Researcher: A binder for this site has to cover exposed aromatic and aliphatic side chains while satisfying the polar groups among them, across both strands and helices. The target is an HPr-rel-A system PqqD family protein from Bacteroidota, possibly one domain of it, and the binder is a nanobody.

Target sequence: MTRIKKNIAISDSGFVFDPGTGDSYSLNPTGLEIVQLIKSGKDFQQVLAEMSIKYEVDPESFERYYYDFTTTLKQLRLTESDGED

Starting nanobody: EVQLLESGGGEVQPGGSLRLSCAASGFPLGNFVMSWYRQAPGKQREWVSTIFSEGDTYYAESVKGRFTISRDNAKNTLYLQMSSLRAEDTAVYYCATSLPVPSGDVIVHISAYWGQGTLVTVKP

A model of the two together, with the target as the first chain:
């Protein structure tokens, strides 16, 4: 399950900031919605369900996109590491 | 041509205050993520503070409550108000502007243009 680092600041405008490193990022509106859902504790199925309320979503295509997007977040060090205490 | 010129550094006693300025030219600094960094002798450069284009500000834990980042978009100038200065604040201070770089659907704001720096010395 993907988890956003607890200290990450996220604005309603899509700005993302890691105060531990000083790194900053911007998200498009879709990315902001997904990150906010993940930060609130939603798993993939819950994210899919909520996005499907607002958009016509092909589940298989969304699963691929979600995996790619969350992999990008991990590569940018915005997610908690496996085995982190 | 992008240029950043810091000023306002100097010697100060512990507990004193200084205001650093960073005059920007060649771009409207209010549209960019702007940051202050510092580098003490023999140390790696460290992040100090950042202001986002919408005005939100963030600070390194070591300076929270003592430093304030701000800007004046009409003068195209970034500021760092430093107070309650300590010996460990002695460093060359740099302002930086970011270059937005895509990484998938995420934009990374890379500190890509730097000023020459201004020296702040807090006497022991």
């Amino acid at each position: 399950m993907t988890r956003i680092k607890k200290n990450i600041a996220i604005s309603d405008s899509g700005f993302v900031f890691d105060p531990g490193t000083g790194d900053s990022y911007s998200l498009n509106p879709t990315g902001l919605e997904i990150v906010q859902l993940i930060k609130s504790g939603k798993d993939f199925q819950q994210v899919l369900a909520e996005m499907s309320i607002k958009y016509e979503v092909d589940p298989e295509s969304f699963e691929r996109y979600y995996y790619d997007f969350t992999t990008t977040l991990k590569q940018l060090r915005l997610t908690e590491s496996d085995g982190e205490d | 041509e992008v240029q950043l010129l810091e000023s306002g550094g100097g010697e100060v006693q512990p507990g004193g205050s200084l205001r650093l300025s960073c005059a920007a030219s060649g771009f409207p600094l209010g549209n960019f993520v702007m940051s202050w960094y510092r580098q003490a002798p023999g140390k790696q450069r460290e992040w100090v503070s950042t202001i986002f284009s919408e005005g939100d500000t963030y600070y390194a834990e070591s300076v929270k409550g003592r430093f304030t980042i701000s800007r004046d978009n009409a003068k195209n100038t970034l500021y760092l108000q430093m107070s309650s200065l300590r010996a460990e604040d002695t460093a060359v201070y740099y302002c930086a502007t970011s270059l937005p770089v895509p990484s998938g659907d995420v934009i990374v704001h890379i500190s890509a243009y730097w000023g020459q720096g201004t020296l702040v010395t807090v006497k022991p």

Numbering runs sequentially along each chain, with no antibody scheme. What is the evidence based on?

Modeller: Every structure and effect comes from a computer prediction of the interface, with nothing measured in a lab.

Researcher: The first step is S103→Y in the binder's CDR3, where serine only grazes target T72 and L76. What happens?

Modeller: It is predicted to bind better and becomes the best design so far. Y103 rests against target T72, Q75 and L76 and hydrogen-bonds to Q75. The ring probably covers helix surface that serine can hardly reach.

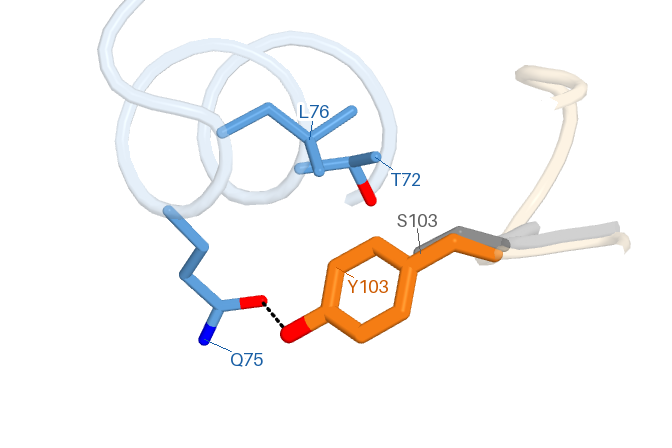
S103→Y beside target T72, Q75 and L76, with the old side chain gray, the new one orange and target residues blue. Only one of the repeated predictions is pictured each time, with dashes for its possible hydrogen bonds; the text follows the consensus of the predictions, so the two can differ.

Researcher: What about Y103→D with G104→R? That replaces the ring on the helix and a glycine that brushes target T72.

Modeller: Predicted binding is greatly reduced, so Y103 and G104 stay. No reliable pose emerges. Losing the ring, adding charges or restricting a flexible backbone could each be responsible.

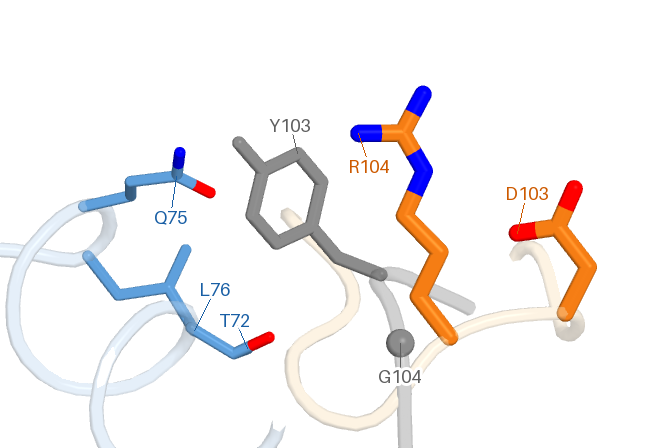
Y103→D and G104→R laid onto the earlier pose, near target T72, Q75 and L76.

Researcher: In CDR2, F52 lies against target F15, F17 and S24. How does F52→W fare?

Modeller: Predicted binding is essentially unchanged, and the change is not kept. Of those partners, tryptophan retains only F15, which suggests that the other contacts from this position are dispensable.

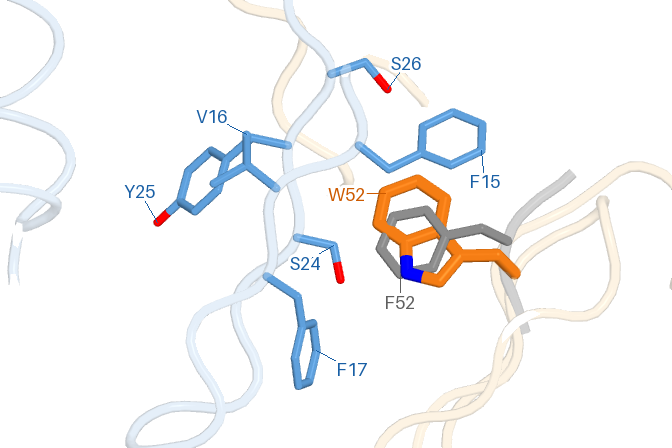
F52→W with target F15, F17, S24 and their neighbours.

Researcher: Next come E54→K and V106→S. Binder E54 touches target F15, while V106 in CDR3 sits among target Y25, L27, T72 and L76.

Modeller: This is a far poorer predicted binder and is set aside. Its placement is uncertain. Serine may be too small and polar for that largely hydrophobic patch, but the charge reversal could also contribute.

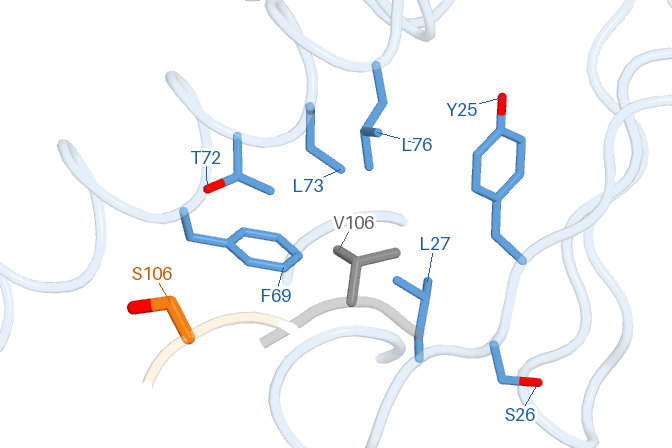
V106→S laid onto the earlier pose, among target Y25, L27, T72 and L76.

Researcher: And T50→S in CDR2, where threonine now only skims target F17?

Modeller: The predicted effect is neutral, so T50 remains. Serine skims F17 too, while binder H109 loses its packing against target S26. Threonine's methyl group seems to matter little.

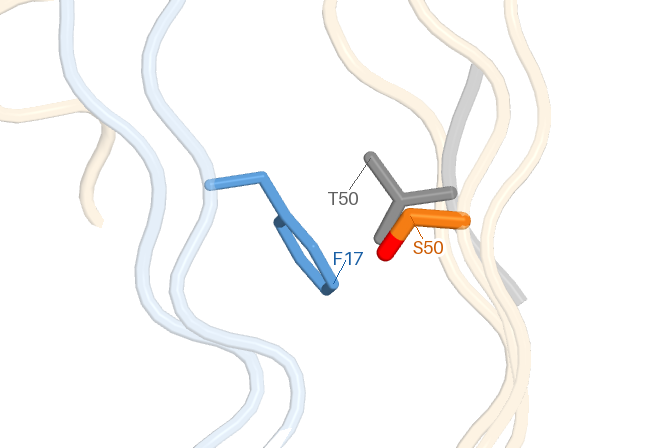
T50→S beside target F17.

Researcher: Take V106→I with I107→T. The valine occupies the hydrophobic patch, and binder I107 both touches target S26 and shares a backbone hydrogen bond with it.

Modeller: Predicted binding stays about level, and neither change is carried forward. I106 additionally reaches target F69 and L73, T107 keeps both interactions with S26, and binder T50 settles against target F17. The extra contact brings no evident benefit.

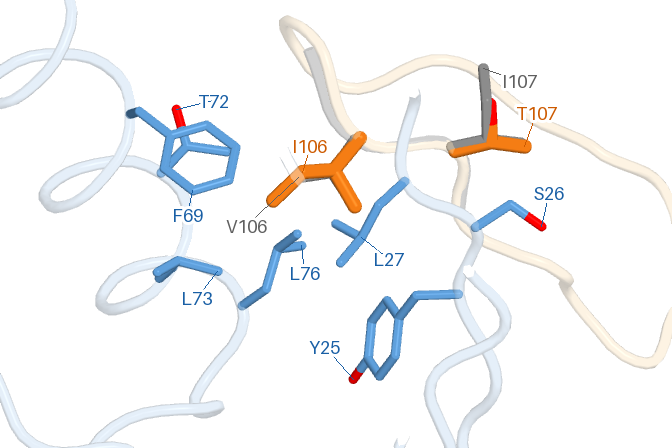
V106→I and I107→T with target S26, L27, F69 and L73.

Researcher: What of F52→M with Y58→E, both in CDR2? F52 contacts target F15, F17 and S24, and Y58 contacts target A9 and F17.

Modeller: The pair is predicted to impair binding severely and is dropped. There is no dependable pose to inspect. Removing two rings and putting a charge near target F17 may be costly, though the changes cannot be judged separately.

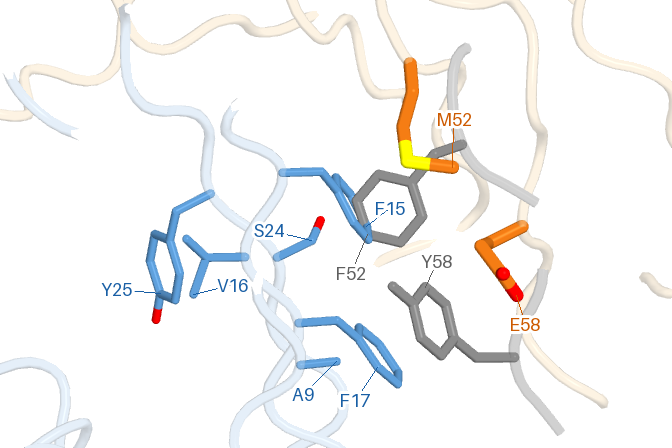
F52→M and Y58→E near target A9, F15, F17 and S24.

Researcher: Suppose V106→R comes alone, replacing the valine against target Y25, L27, T72 and L76.

Modeller: It is predicted to bind far worse, so valine stays. The complex cannot be modelled with confidence, but the likely difficulty is burying a long, charged side chain among nonpolar groups.

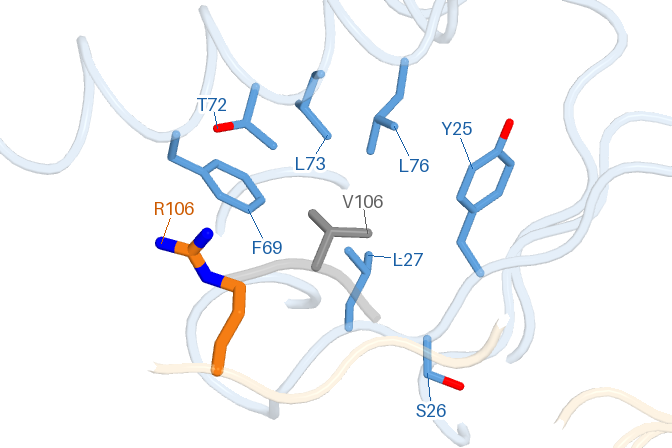
V106→R laid onto the earlier pose, among target Y25, L27, T72 and L76.

Researcher: And V106→W, in that same patch?

Modeller: Predicted binding is about the same, and valine is retained. Tryptophan adds target V16, F69, L73 and L78, and binder T50 meets target F17. However, binder Y103 loses packing against target Q75, as does binder V108 against target L76. The patch apparently accepts bulk, with gains perhaps offset by losses nearby.

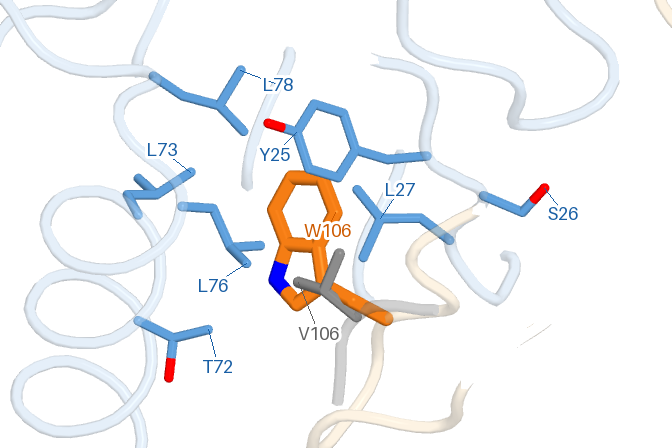
V106→W among target Y25, L27, L73, L76 and L78.

Researcher: Another step pairs F52→N with E54→S. Both old residues touch target F15, and F52 also meets F17 and S24.

Modeller: Predicted binding is greatly improved, making this the best design so far. N52 touches target F15, while S54 has no stable partner. Binder T50 gains target F17, binder Y58 trades target A9 for F15, and binder H109 stops packing against target S26. Smaller side chains may let their neighbours settle onto the target's rings, but neither change can be credited alone.

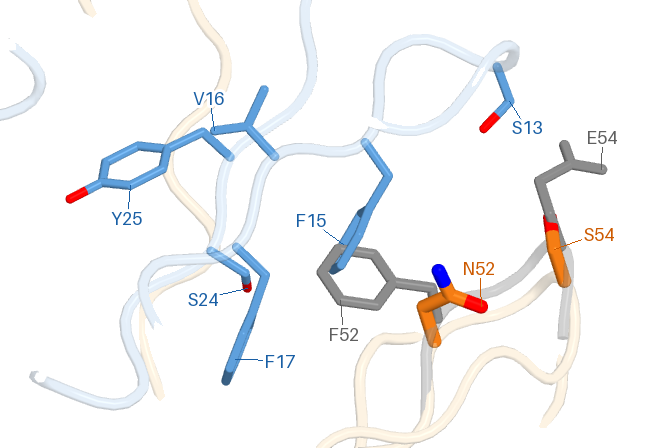
F52→N and E54→S near target S13, F15, F17 and S24.

Researcher: How about D105→I with V106→G in CDR3? D105 lies against target Y65 and hydrogen-bonds to it, and V106 holds the hydrophobic patch.

Modeller: The predicted effect is strongly negative, and both are discarded. With no trustworthy pose, the explanation is tentative: isoleucine cannot make that hydrogen bond, and glycine would leave the patch bare and loosen the loop.

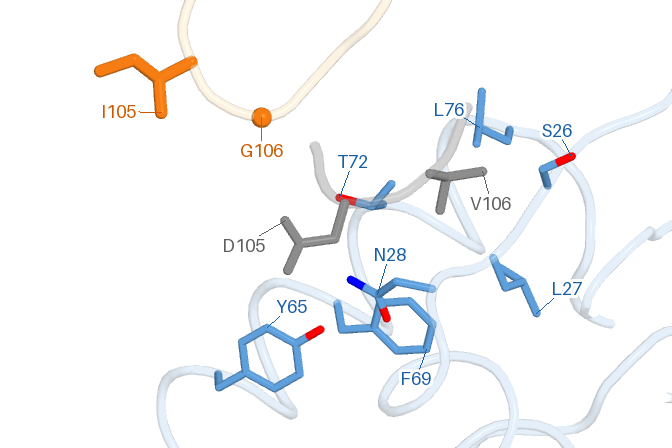
D105→I and V106→G laid onto the earlier pose, near target L27, Y65, T72 and L76.

Researcher: At the same positions, facing target Y65 and the patch, what do D105→L and V106→M do?

Modeller: They make a poorer predicted binder and are not kept. L105 touches target Y65 and F69 without the hydrogen bond. M106 gains target F69, L73 and L78 but loses T72, while binder Y103 and V108 lose packing against target Q75 and L76 respectively. Those last losses are tolerated with W106, so the missing hydrogen bond or methionine's fit may matter more.

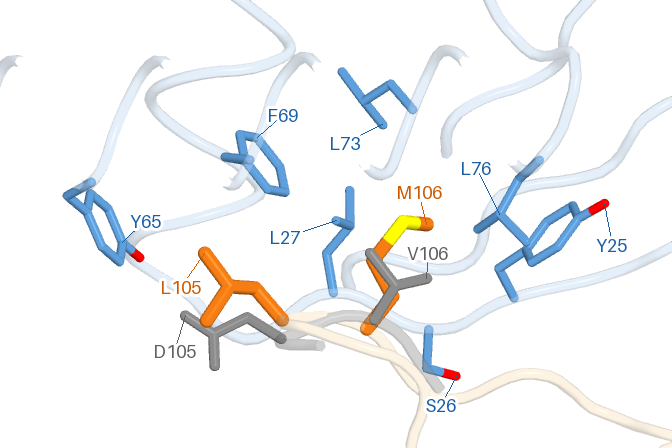
D105→L and V106→M with target Y25, L27, Y65, F69 and L73.

Researcher: Consider S54→E with D56→L in CDR2, where neither current residue has a steady target contact.

Modeller: Together they are predicted to improve binding, and both enter the best design so far. E54, the starting residue again, now hydrogen-bonds to target S13, while L56 just brushes target S11. The new bond or the relocation of negative charge could explain the gain.

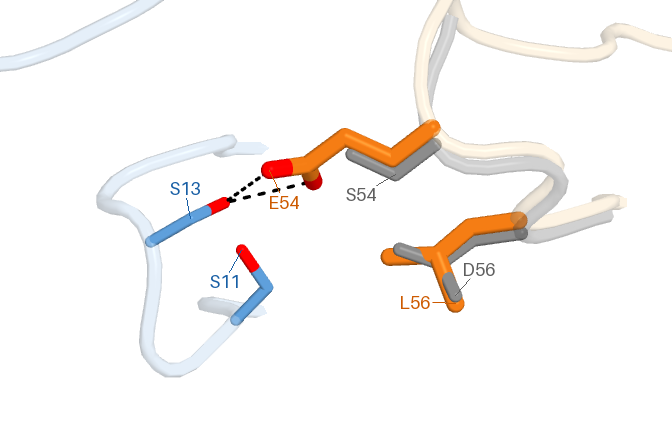
S54→E and D56→L beside target S11 and S13.

Researcher: S111 in CDR3 also lacks a steady target contact. What does S111→P do?

Modeller: The predicted effect is positive, so proline is carried forward. It has no lasting contact either, so contacts do not explain the result. Proline may stiffen the loop in a shape suited to the target.

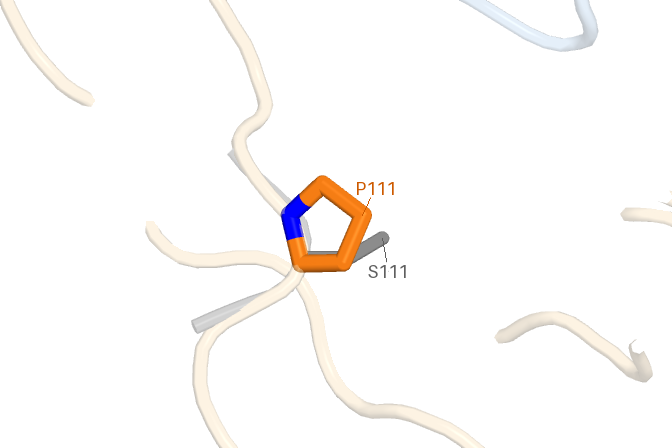
S111→P, with no target residue close enough to be drawn.

Researcher: In this background, how does V106→I fare alone, where valine still meets target Y25, L27, T72 and L76?

Modeller: It is predicted to bind about equally well, and V106 stays. Isoleucine again adds target F69 and L73, suggesting that valine already covers enough of the patch.

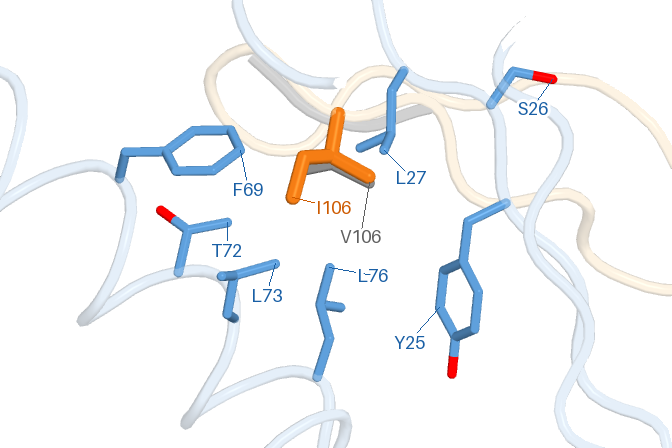
V106→I among target Y25, L27, F69, T72, L73 and L76.

Researcher: What about H109→Y in CDR3? Histidine touches target F15, S24 and Y25, pairs with the S24 backbone and hydrogen-bonds to S26.

Modeller: Predicted binding is effectively unchanged, leaving H109 in place. Tyrosine preserves those interactions and adds packing against target S26. Either ring, with its polar group, seems able to do the job.

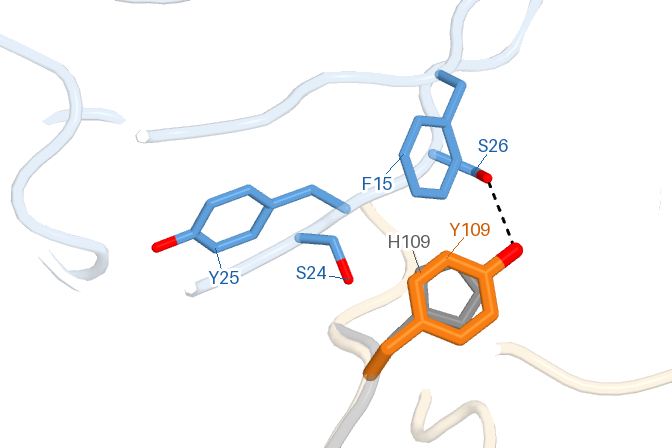
H109→Y with target F15, S24, Y25 and S26.

Researcher: Now take E54→N with V106→Y, replacing the hydrogen-bond partner of target S13 and the valine in the patch.

Modeller: Predicted binding is sharply reduced, so neither is adopted. N54 scarcely reaches target S13. Y106 gains target F69 and L73 and hydrogen-bonds to the F69 backbone, but loses Y25. Binder Y103 and V108 again lose packing against target Q75 and L76. Since tryptophan is tolerated, size alone is an unlikely cause; the lost S13 bond, the lost Y25 contact or a buried hydroxyl may contribute.

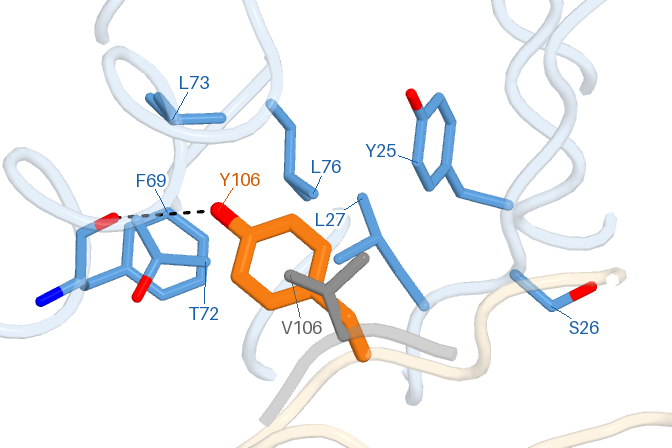
V106→Y among target Y25, L27, F69, T72, L73 and L76.

Researcher: And I107→H, where isoleucine touches target S26 and pairs with its backbone?

Modeller: The predicted effect is neutral, and I107 is kept. Histidine loses the packing but preserves the backbone hydrogen bond. As with threonine, this suggests that the main chain matters more here than the side chain.

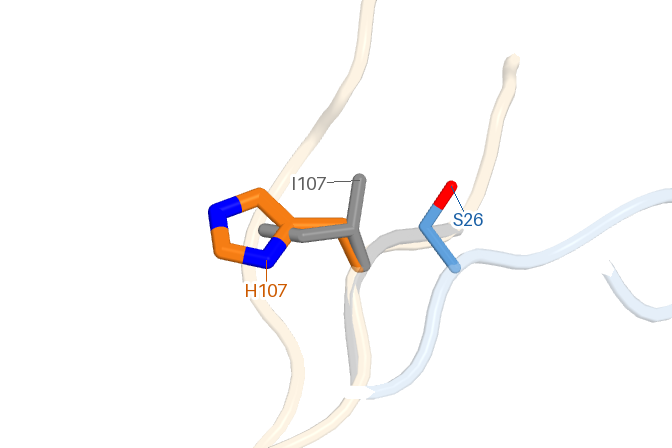
I107→H beside target S26.

Researcher: Which design ranks highest overall?

Modeller: The one carrying F52→N, D56→L, S103→Y and S111→P. It is predicted to bind far better than the start, with a confidently modelled interface.

Its sequence: EVQLLESGGGEVQPGGSLRLSCAASGFPLGNFVMSWYRQAPGKQREWVSTINSEGLTYYAESVKGRFTISRDNAKNTLYLQMSSLRAEDTAVYYCATSLPVPYGDVIVHIPAYWGQGTLVTVKP

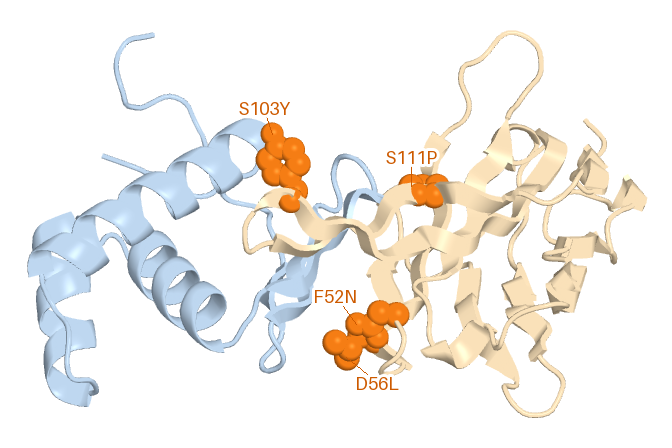
The whole final complex, with the target pale blue, the binder pale orange and side chains that differ from the start as orange spheres.

Researcher: What does this target want from a binder?

Modeller: The predictions favor a CDR3 that bridges helix and strand. Binder Y103 covers target T72, Q75 and L76, D105 hydrogen-bonds to target Y65, and V106 and V108 cover the patch around target Y25 and L76. Binder position 106 suits a hydrophobic residue, with valine, isoleucine and tryptophan about equal. Binder positions 107 and 109 pair with the backbones of target S26 and S24; the former tolerates varied side chains, and the latter accepts histidine or tyrosine. Proline is favored at binder position 111, without steady target contact.

Around target F15 and F17, the favored surface comprises binder V33, W47, T50, a compact N52 and an aromatic Y58, with E54 reaching target S13 and L56 nearby. The predictions argue most directly against arginine at binder position 106. Less certainly, because these come in pairs, they discourage serine, glycine, methionine or tyrosine there, nonpolar replacements for D105, and acidic residues in place of Y58 or Y103.